Scientist: A tyrosine on a helix, ringed by antibody loops, marks this site on the GIY-YIG domain of UvrABC system protein C from Anaplasma marginale.

The target sequence is: DVAGVYKMLGANGLVLYVGKAKDLKKRLRSYYNFNQMSDRILAMVGHITELDVIVTQSEAEALLLEAQLIKTLKPKYNI

The starting antibody Fv is: VH: EVQLVESGAEVKKPGSSVKVSCKASGYTSRNVFHHWVRQAPGQGLEWMGGIVPFLDKAYYAQKFQGRVTITADESTSTAYMELSSLRSEDTAVYYCARSHFFQPVAMDVWGQGTTVTVSS VL: QSALTQPASVSGSLGQSVTISCTGTSSDVGKFKFISWYQQHPGKAPNLMIYETDRSSGVSNRFSGSKSGNTASLTISGLQAEDEADYYCSSVYPSTPGVFGGGTKLTVL

Structure prediction before any mutation:
């Protein structure tokens, strides 16, 4: 159970999405559950080529870092 | 450079089991999905299942659930598929293939195939 | 496991174009997702040609993929003798991260 922030990367290292997770492996094990995803999320998923993880000391630190990265990077698939 | 080498051909009796190995070389990505796909003589490709070792997660086609076990040994870069309760209709070429986890149906590297013959 | 429907065979003359279809047979709300196309010559392992619309490394630009609704298509232009092979689509279905169509035999006349 490792708290952290992850970046979903597409071609040429483009950051498509930034999120946080309490447990990265659990999040990834559900990756193929596509049947309730919107068309927008499905388009993102089809472009993912790599995952980048930043381990944090706490969930609070992960939340703050996630917010900072979303503001800075303005990933296409974050709201 | 990235290669998948499968174990040799097998001749088996009905009711027995077979275990095919698939050793990867030139392998550098940690986000790999190891697949098993079979093809009976004159027939199409049939996905059996696969494993993502770093997630400790195996996936199985419903047709094979309960008869197939797929495992991997990361220390030797080897995946295994064991099919039990063999029948004559299990006679086929068994391929291993790999994809990146995030694009599972982009199987860009394939083994040479292992022929398993189940004779009555 | 749901099957992807492909025509059993297609044919075309040298230099012409052909299109091979792949249609999901499931009526579920979650249509088939992320299509790949494979070429297989007799006695050989399959070879990945296209993922969605992206050609695999080394694949001629004569091969292109497209998708409309619940149908994906592989188009081969400028047919050559070596294009004669079996062609398979593959997709991700719910809880099944791999499924193949029944295959299409392409004959080059």
């Amino acid at each position: 159970d490792v708290a952290g922030v992850y970046k979903m990367l597409g071609a040429n290292g483009l950051v498509l999405y930034v999120g946080k997770a309490k447990d990265l492996k659990k999040r990834l094990r559900s990756y193929y559950n596509f049947n309730q995803m919107s068309d927008r999320i499905l388009a993102m998923v089809g472009h993912i080529t790599e995952l980048d993880v930043i381990v944090t000391q706490s969930e609070a630190e992960a939340l703050l870092l996630e917010a900072q990265l979303i503001k800075t990077l303005k990933p296409k698939y974050n709201i | 450079e990235v290669q998948l080498v499968e174990s040799g051909a097998e001749v088996k009796k009905p009711g027995s089991s077979v275990k095919v190995s698939c050793k990867a070389s030139g392998y550098t990505s940690r986000n790999v999905f190891h697949h098993w796909v079979r093809q009976a003589p004159g027939q199409g490709l049939e996905w059996m299942g696969g494993i993502v070792p770093f997630l400790d997660k195996a996936y199985y086609a419903q047709k094979f659930q309960g008869r197939v076990t797929i495992t991997a040994d990361e220390s030797t870069s080897t995946a295994y598929m064991e099919l039990s309760s063999l029948r004559s209709e299990d006679t086929a070429v068994y391929y291993c293939a790999r994809s990146h986890f995030f694009q599972p149906v982009a199987m860009d590297v394939w083994g040479q195939g292992t022929t398993v013959t189940v004779s009555s | 496991q749901s099957a992807l429907t492909q025509p059993a065979s297609v044919s075309g003359s040298l230099g012409q174009s052909v299109t091979i279809s792949c249609t999901g047979t499931s009526s579920d709300v979650g249509k088939f997702k992320f299509i790949s196309w494979y070429q297989q010559h007799p006695g050989k392992a399959p070879n990945l040609m296209i993922y969605e619309t992206d050609r695999s490394s080394g694949v001629s630009n004569r091969f292109s993929g497209s998708k409309s609704g619940n149908t994906a298509s592989l188009t081969i232009s400028g047919l050559q003798a070596e294009d004669e092979a079996d062609y398979y689509c593959s997709s991700v279905y719910p809880s099944t991260p791999g499924v193949f169509g029944g295959g299409t035999k392409l004959t080059v006349l």

How do they meet?

Colleague: Numbering runs sequentially along each chain; residues labelled VH or VL are the antibody's, and the rest are the target's. That tyrosine, Tyr32, touches VH Phe33, VH Tyr59, VH Phe101, VH Pro104 and VL Pro97. VH Leu55 lies against Lys25, Leu28 and Arg29, while VL Phe34 covers Leu42, Val45, Gly46 and the target's own Phe34. All structures and binding effects here come from computation, not measurement.

Scientist: Should VH Tyr59 to Glu with VL Phe34 to Val be avoided?

Colleague: Yes, predicted binding drops sharply, and no reliable pose emerges. Removing rings from Tyr32 and the Leu42 patch probably costs hydrophobic contact, but either change could be responsible.

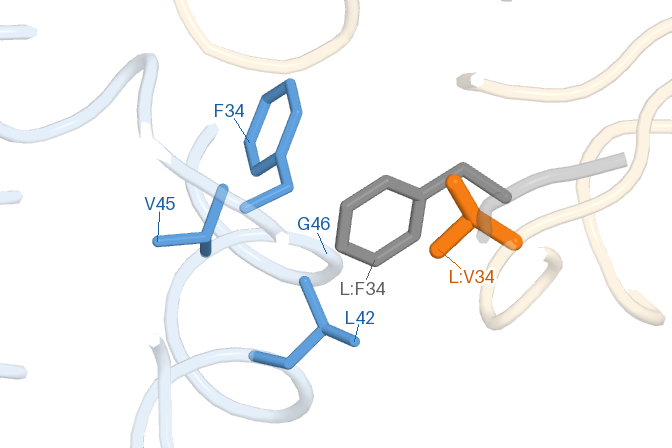
VL Phe34 to Val beside target Phe34, Leu42, Val45 and Gly46, with the old side chain gray, the new orange and the target blue. In every panel, a dashed line is a polar contact in that particular model; some don't hold up in repeat predictions, and the text doesn't count them.

Scientist: Would it bind better or worse after VH Phe102 to Trp and VL Pro97 to Trp?

Colleague: Far worse, the prediction says, with no dependable structure. VH Phe102 starts against Tyr31, Ile48, Glu50 and Leu51, and VL Pro97 against Tyr32; tryptophan may crowd either spot.

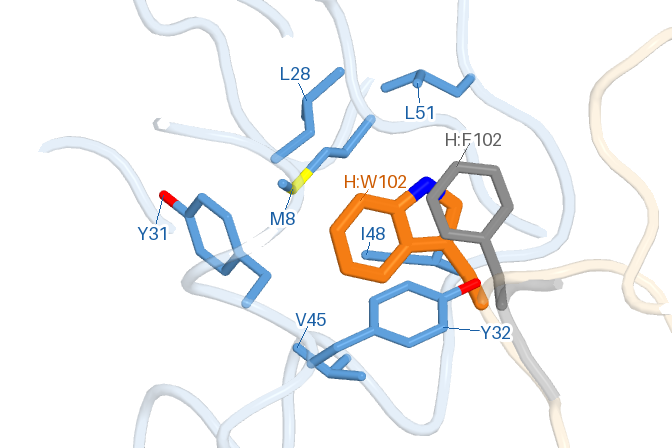
VH Phe102 to Trp among target Tyr31, Tyr32, Ile48 and Leu51.

Scientist: Is complex formation favoured by VH Phe54 to Gln with VL Phe34 to Thr?

Colleague: It's predicted to be disfavoured. The pose is uncertain, but polar groups plausibly make poor substitutes for rings on Leu28 and the Leu42 patch.

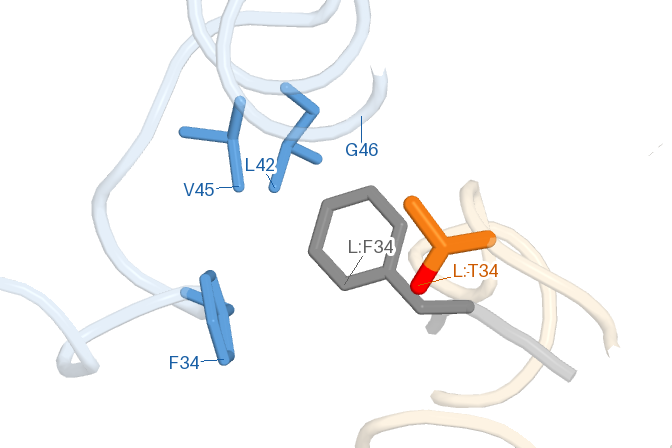
VL Phe34 to Thr beside target Phe34, Leu42, Val45 and Gly46.

Scientist: Does the VL Val92 to Tyr variant hold on as well as the start?

Colleague: No, it's expected to hold less well. Valine rests on target Phe34, whereas tyrosine only grazes Tyr32, suggesting the ring doesn't fit.

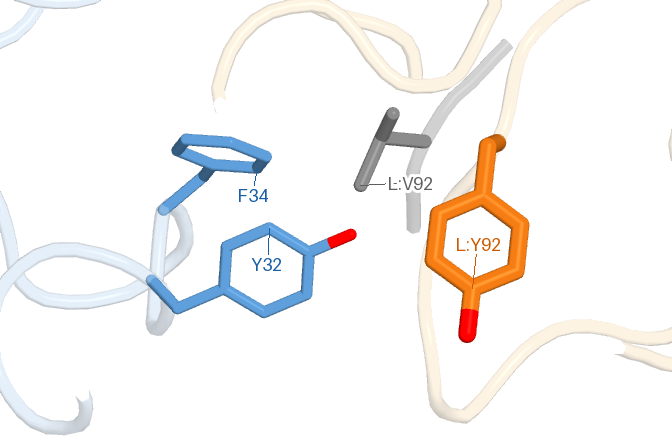
VL Val92 to Tyr near target Tyr32 and Phe34.

Scientist: Should VH Pro104 to Val be avoided?

Colleague: No, it boosts predicted binding and gives the best design so far. Valine keeps Tyr32 and also reaches target Phe34, while VH Ser29 and VH Asn31 gain hydrogen bonds. Broader packing on the aromatic pair may be what helps.

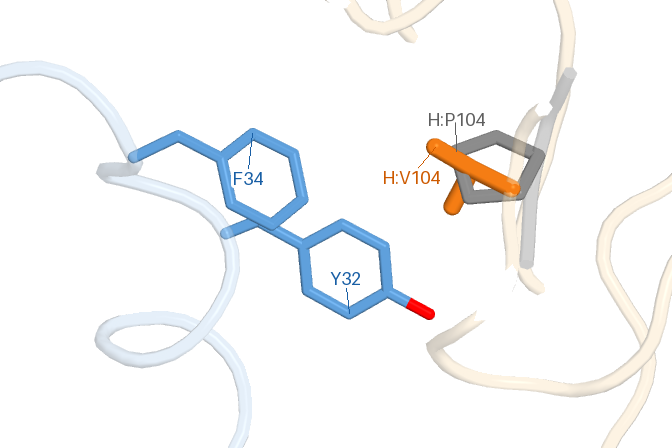
VH Pro104 to Val near target Tyr32 and Phe34.

Scientist: Building on that, is binding better or worse after VH Asn31 to His and VL Lys33 to Leu?

Colleague: Slightly better, as modelled, so both stay. Histidine keeps the hydrogen bond to Glu50, though not the one to Leu51's backbone. Leucine settles against Leu42, which lysine only brushes. That hydrophobic match may help, though it isn't tested alone.

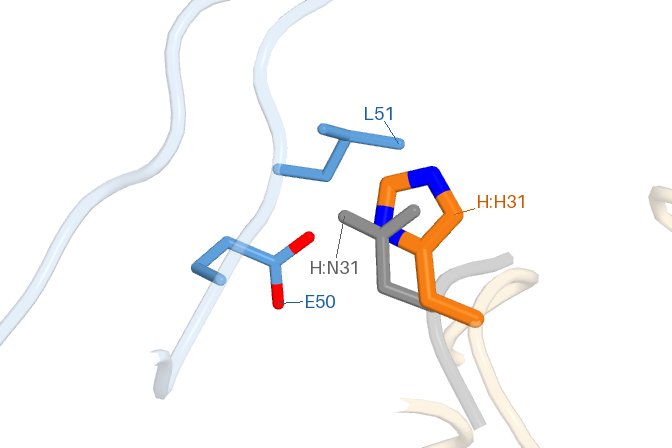
VH Asn31 to His beside target Glu50 and Leu51.

Scientist: Do VH His100 to Lys and VH Gln103 to Arg favour the complex?

Colleague: They slightly disfavour it in the prediction. Lysine trades a hydrogen bond to Thr49's backbone for a salt bridge with Glu50. Arginine lies on Thr49, losing glutamine's bonds to the Gly46 and Ile48 backbone. Charge pairing apparently doesn't repay those losses.

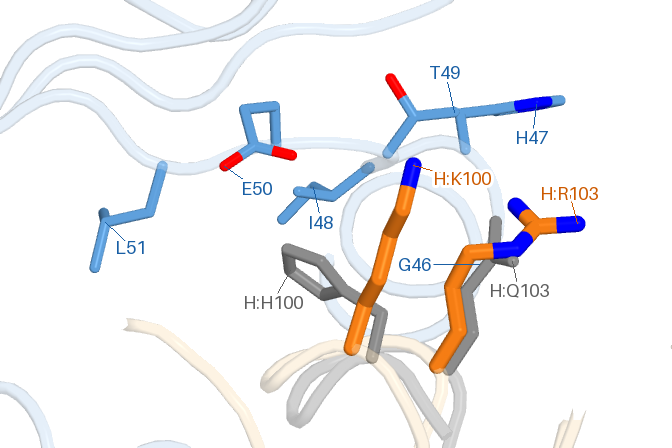
VH His100 to Lys and VH Gln103 to Arg along target Gly46 through Leu51.

Scientist: With VH Gln103 to Arg and VL Tyr93 to Ala, does it hold on as well?

Colleague: No, its computed hold weakens. Arginine keeps the Ile48 bond but loses Gly46, and VH His100 loses its Thr49 bond. VL position 93 has no stable target contact either way, so any effect there is probably indirect.

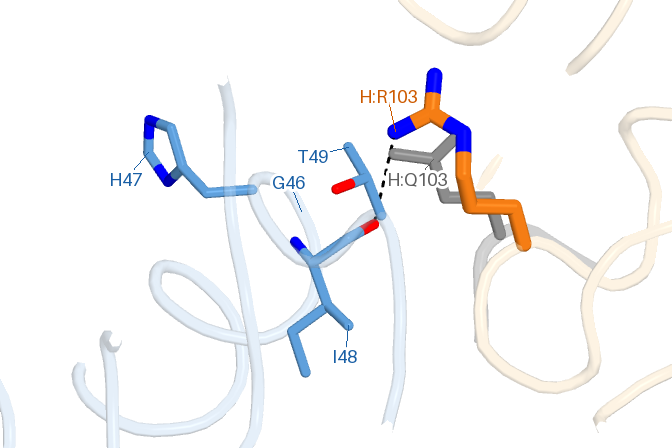
VH Gln103 to Arg along target Gly46 through Thr49.

Scientist: Should I avoid VH Ser29 to Gly with VH Phe33 to Met?

Colleague: Yes, predicted binding falls. Glycine gives up a faint touch on Glu50, and methionine only skims Tyr32, perhaps missing the flat face that phenylalanine lays against it.

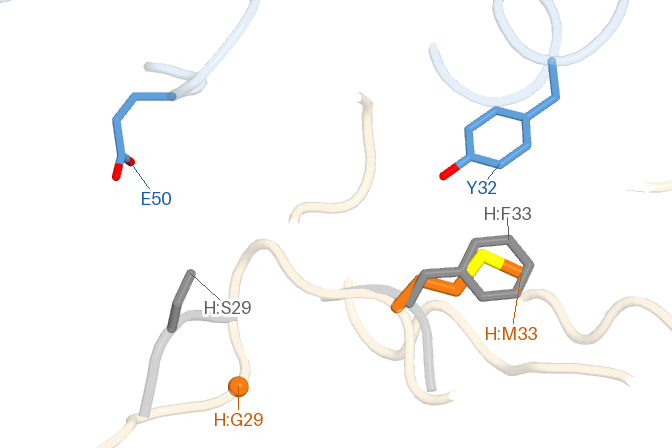
VH Ser29 to Gly and VH Phe33 to Met with target Tyr32 and Glu50.

Scientist: Would VH Phe102 to Leu with VL Lys31 to Arg bind better or worse?

Colleague: Better, by prediction, making this the best design so far. Leucine keeps Tyr31 but shifts from Met8, Ile48 and Leu51 to target Tyr32, Phe34 and Val45, with a backbone hydrogen bond to Tyr32. Arginine swaps a glancing contact with Asn35 for a salt bridge to Asp39. Either could contribute.

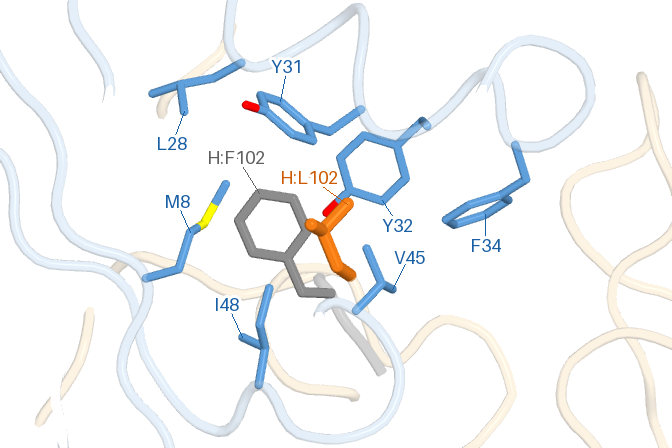
VH Phe102 to Leu among target Tyr31, Tyr32, Phe34 and Val45.

Scientist: Is the complex favoured or disfavoured by VH His31 to Tyr with VH Gln103 to Arg?

Colleague: Neither; predicted formation is similar, so they aren't kept. Tyrosine loses the Glu50 and Leu51 hydrogen bonds but reaches Val53, and arginine adds packing on Ile48 and Thr49. The trades may cancel.

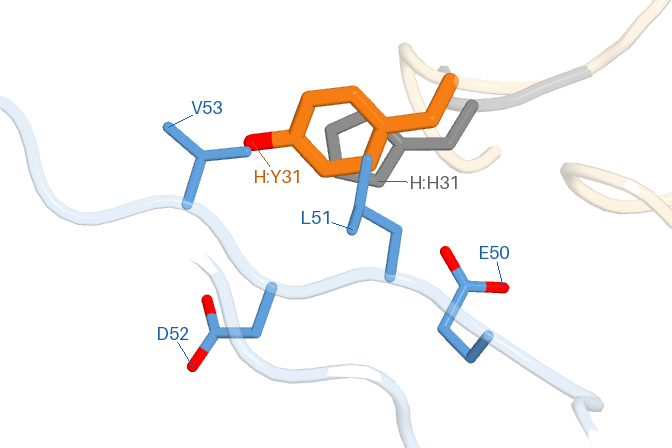
VH His31 to Tyr along target Glu50 through Val53.

Scientist: Does it still hold on after VH Asp56 to Glu and VL Val92 to Pro?

Colleague: Yes, about as well in the model, so neither is adopted. Both acids pair with Lys25, and compact proline touches target Phe34 as valine does.

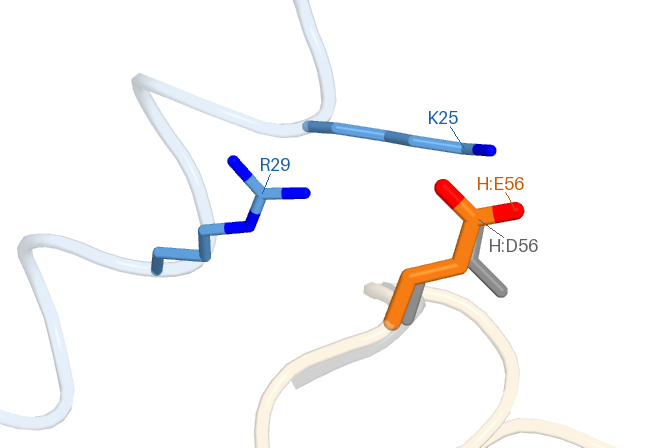
VH Asp56 to Glu near target Lys25 and Arg29.

Scientist: Should VH Phe101 to Val with VL Val92 to Trp be avoided?

Colleague: Yes, predicted binding falls steeply, leaving no trustworthy pose. Valine probably cannot span Met8, Leu28, Tyr32 and Leu51 as the ring does, and tryptophan may crowd target Phe34.

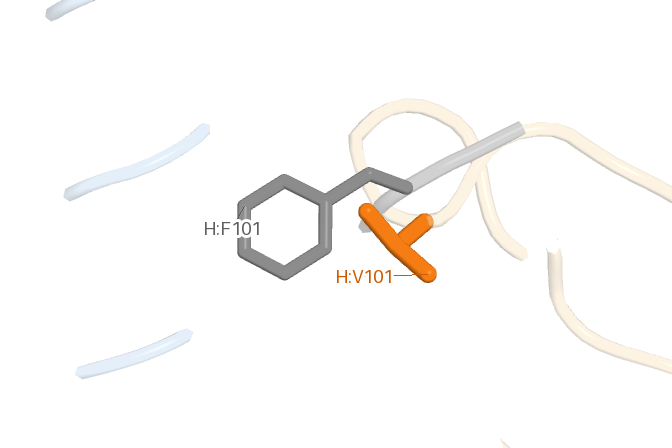
VH Phe101 to Val, with the earlier binder overlaid on the new pose and no target residue near enough to draw.

Scientist: Is binding better or worse after VL Arg31 to Val alone?

Colleague: Neither, it's expected to be similar, and arginine stays. The Asp39 salt bridge vanishes at little cost, which suggests VH Leu102 matters more in their joint gain.

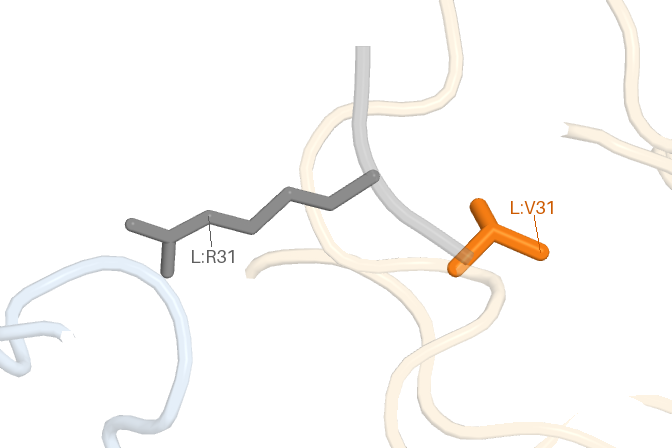
VL Arg31 to Val, with the earlier binder overlaid on the new pose and no target residue within drawing range.

Scientist: Do VH Val52 to Ile and VH Leu102 to Tyr favour the complex?

Colleague: Computed formation is about the same, so the pair isn't kept. Isoleucine touches Tyr32 as valine does. Tyrosine gives up target Phe34 but reaches Ile48 and Leu51 and bonds to Leu28's backbone, possibly an even exchange.

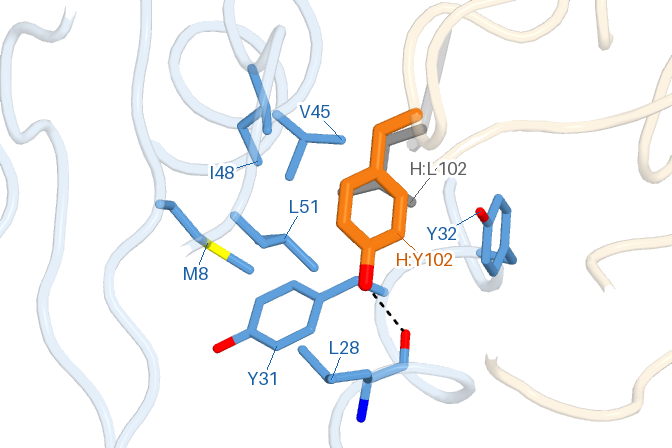
VH Leu102 to Tyr among target Leu28, Tyr31, Tyr32, Ile48 and Leu51.

Scientist: Does the variant with VH Leu55 to Glu and VL Arg31 to Gln hold on as well?

Colleague: No, its predicted hold is far weaker, and its placement is unclear. Since the Asp39 bridge seems dispensable, I suspect glutamate, which puts charge where leucine packs against Leu28, Lys25 and Arg29.

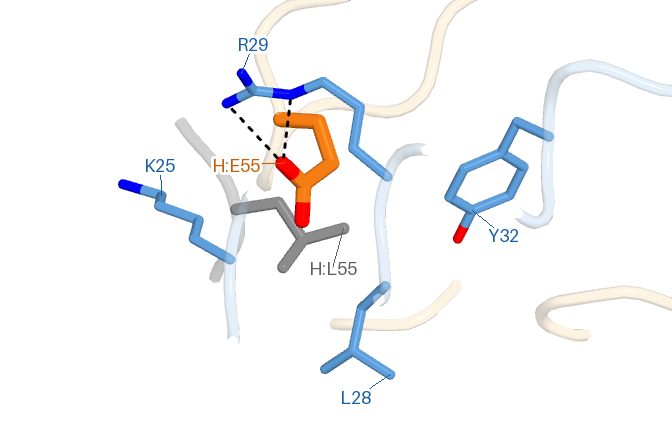
VH Leu55 to Glu beside target Lys25, Leu28, Arg29 and Tyr32.

Scientist: Should VH Val52 to Ile with VL Ser56 to Ala be avoided?

Colleague: No, predicted binding edges up, and both join the best design so far. Isoleucine maintains the Tyr32 contact while VH Tyr59 loses it, and VL position 56 has no lasting target contact. The contacts don't explain the gain.

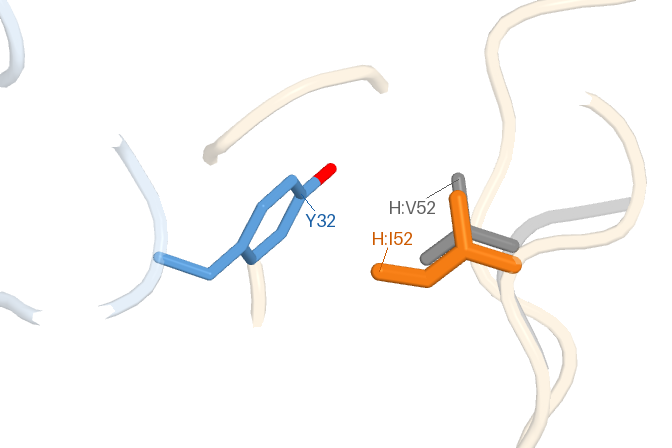
VH Val52 to Ile beside target Tyr32.

Scientist: Would it bind better or worse after VL Pro94 to Ile?

Colleague: Neither, by prediction, so proline remains. Both side chains merely graze Asn35.

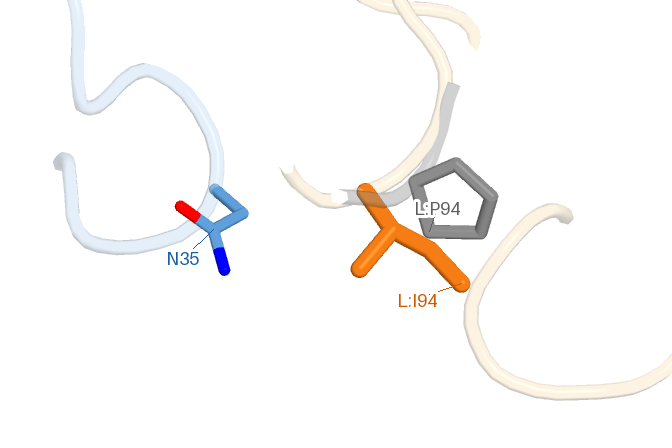
VL Pro94 to Ile near target Asn35.

Scientist: Which design is best overall?

Colleague: The one with VH His31, VH Ile52, VH Leu102, VH Val104, VL Arg31, VL Leu33 and VL Ala56. It's predicted to bind far better than the start, with a confidently modelled interface.

Its sequence is: VH: EVQLVESGAEVKKPGSSVKVSCKASGYTSRHVFHHWVRQAPGQGLEWMGGIIPFLDKAYYAQKFQGRVTITADESTSTAYMELSSLRSEDTAVYYCARSHFLQVVAMDVWGQGTTVTVSS VL: QSALTQPASVSGSLGQSVTISCTGTSSDVGRFLFISWYQQHPGKAPNLMIYETDRASGVSNRFSGSKSGNTASLTISGLQAEDEADYYCSSVYPSTPGVFGGGTKLTVL

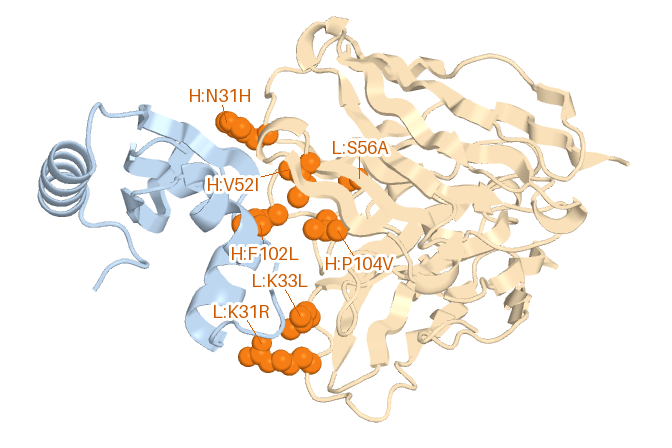
The final complex, with the target pale blue, the binder pale orange and changed side chains as orange spheres.

Scientist: So what does this target want from a binder?

Colleague: The predictions favour hydrophobic cover around target Tyr32 and Phe34: rings at VH 33 and VH 101, aliphatic side chains at VH 52 and VH 104, leucine at VH 102, though tyrosine seems tolerated, and something compact at VL 92. On the flanks, they favour VH Leu55 against Leu28, and VL Leu33 and VL Phe34 over Leu42. VH His31 and VH Gln103 supply hydrogen bonds to Glu50 and the nearby backbone, while extra salt bridges appear to add little.

They argue against bulk at VL 92. Less certainly, because the changes come in pairs, they discourage charge at VH 55, arginine at VH 103, tryptophan at VH 102 or VL 97, and losing the rings at VH 33, VH 101 or VL 34.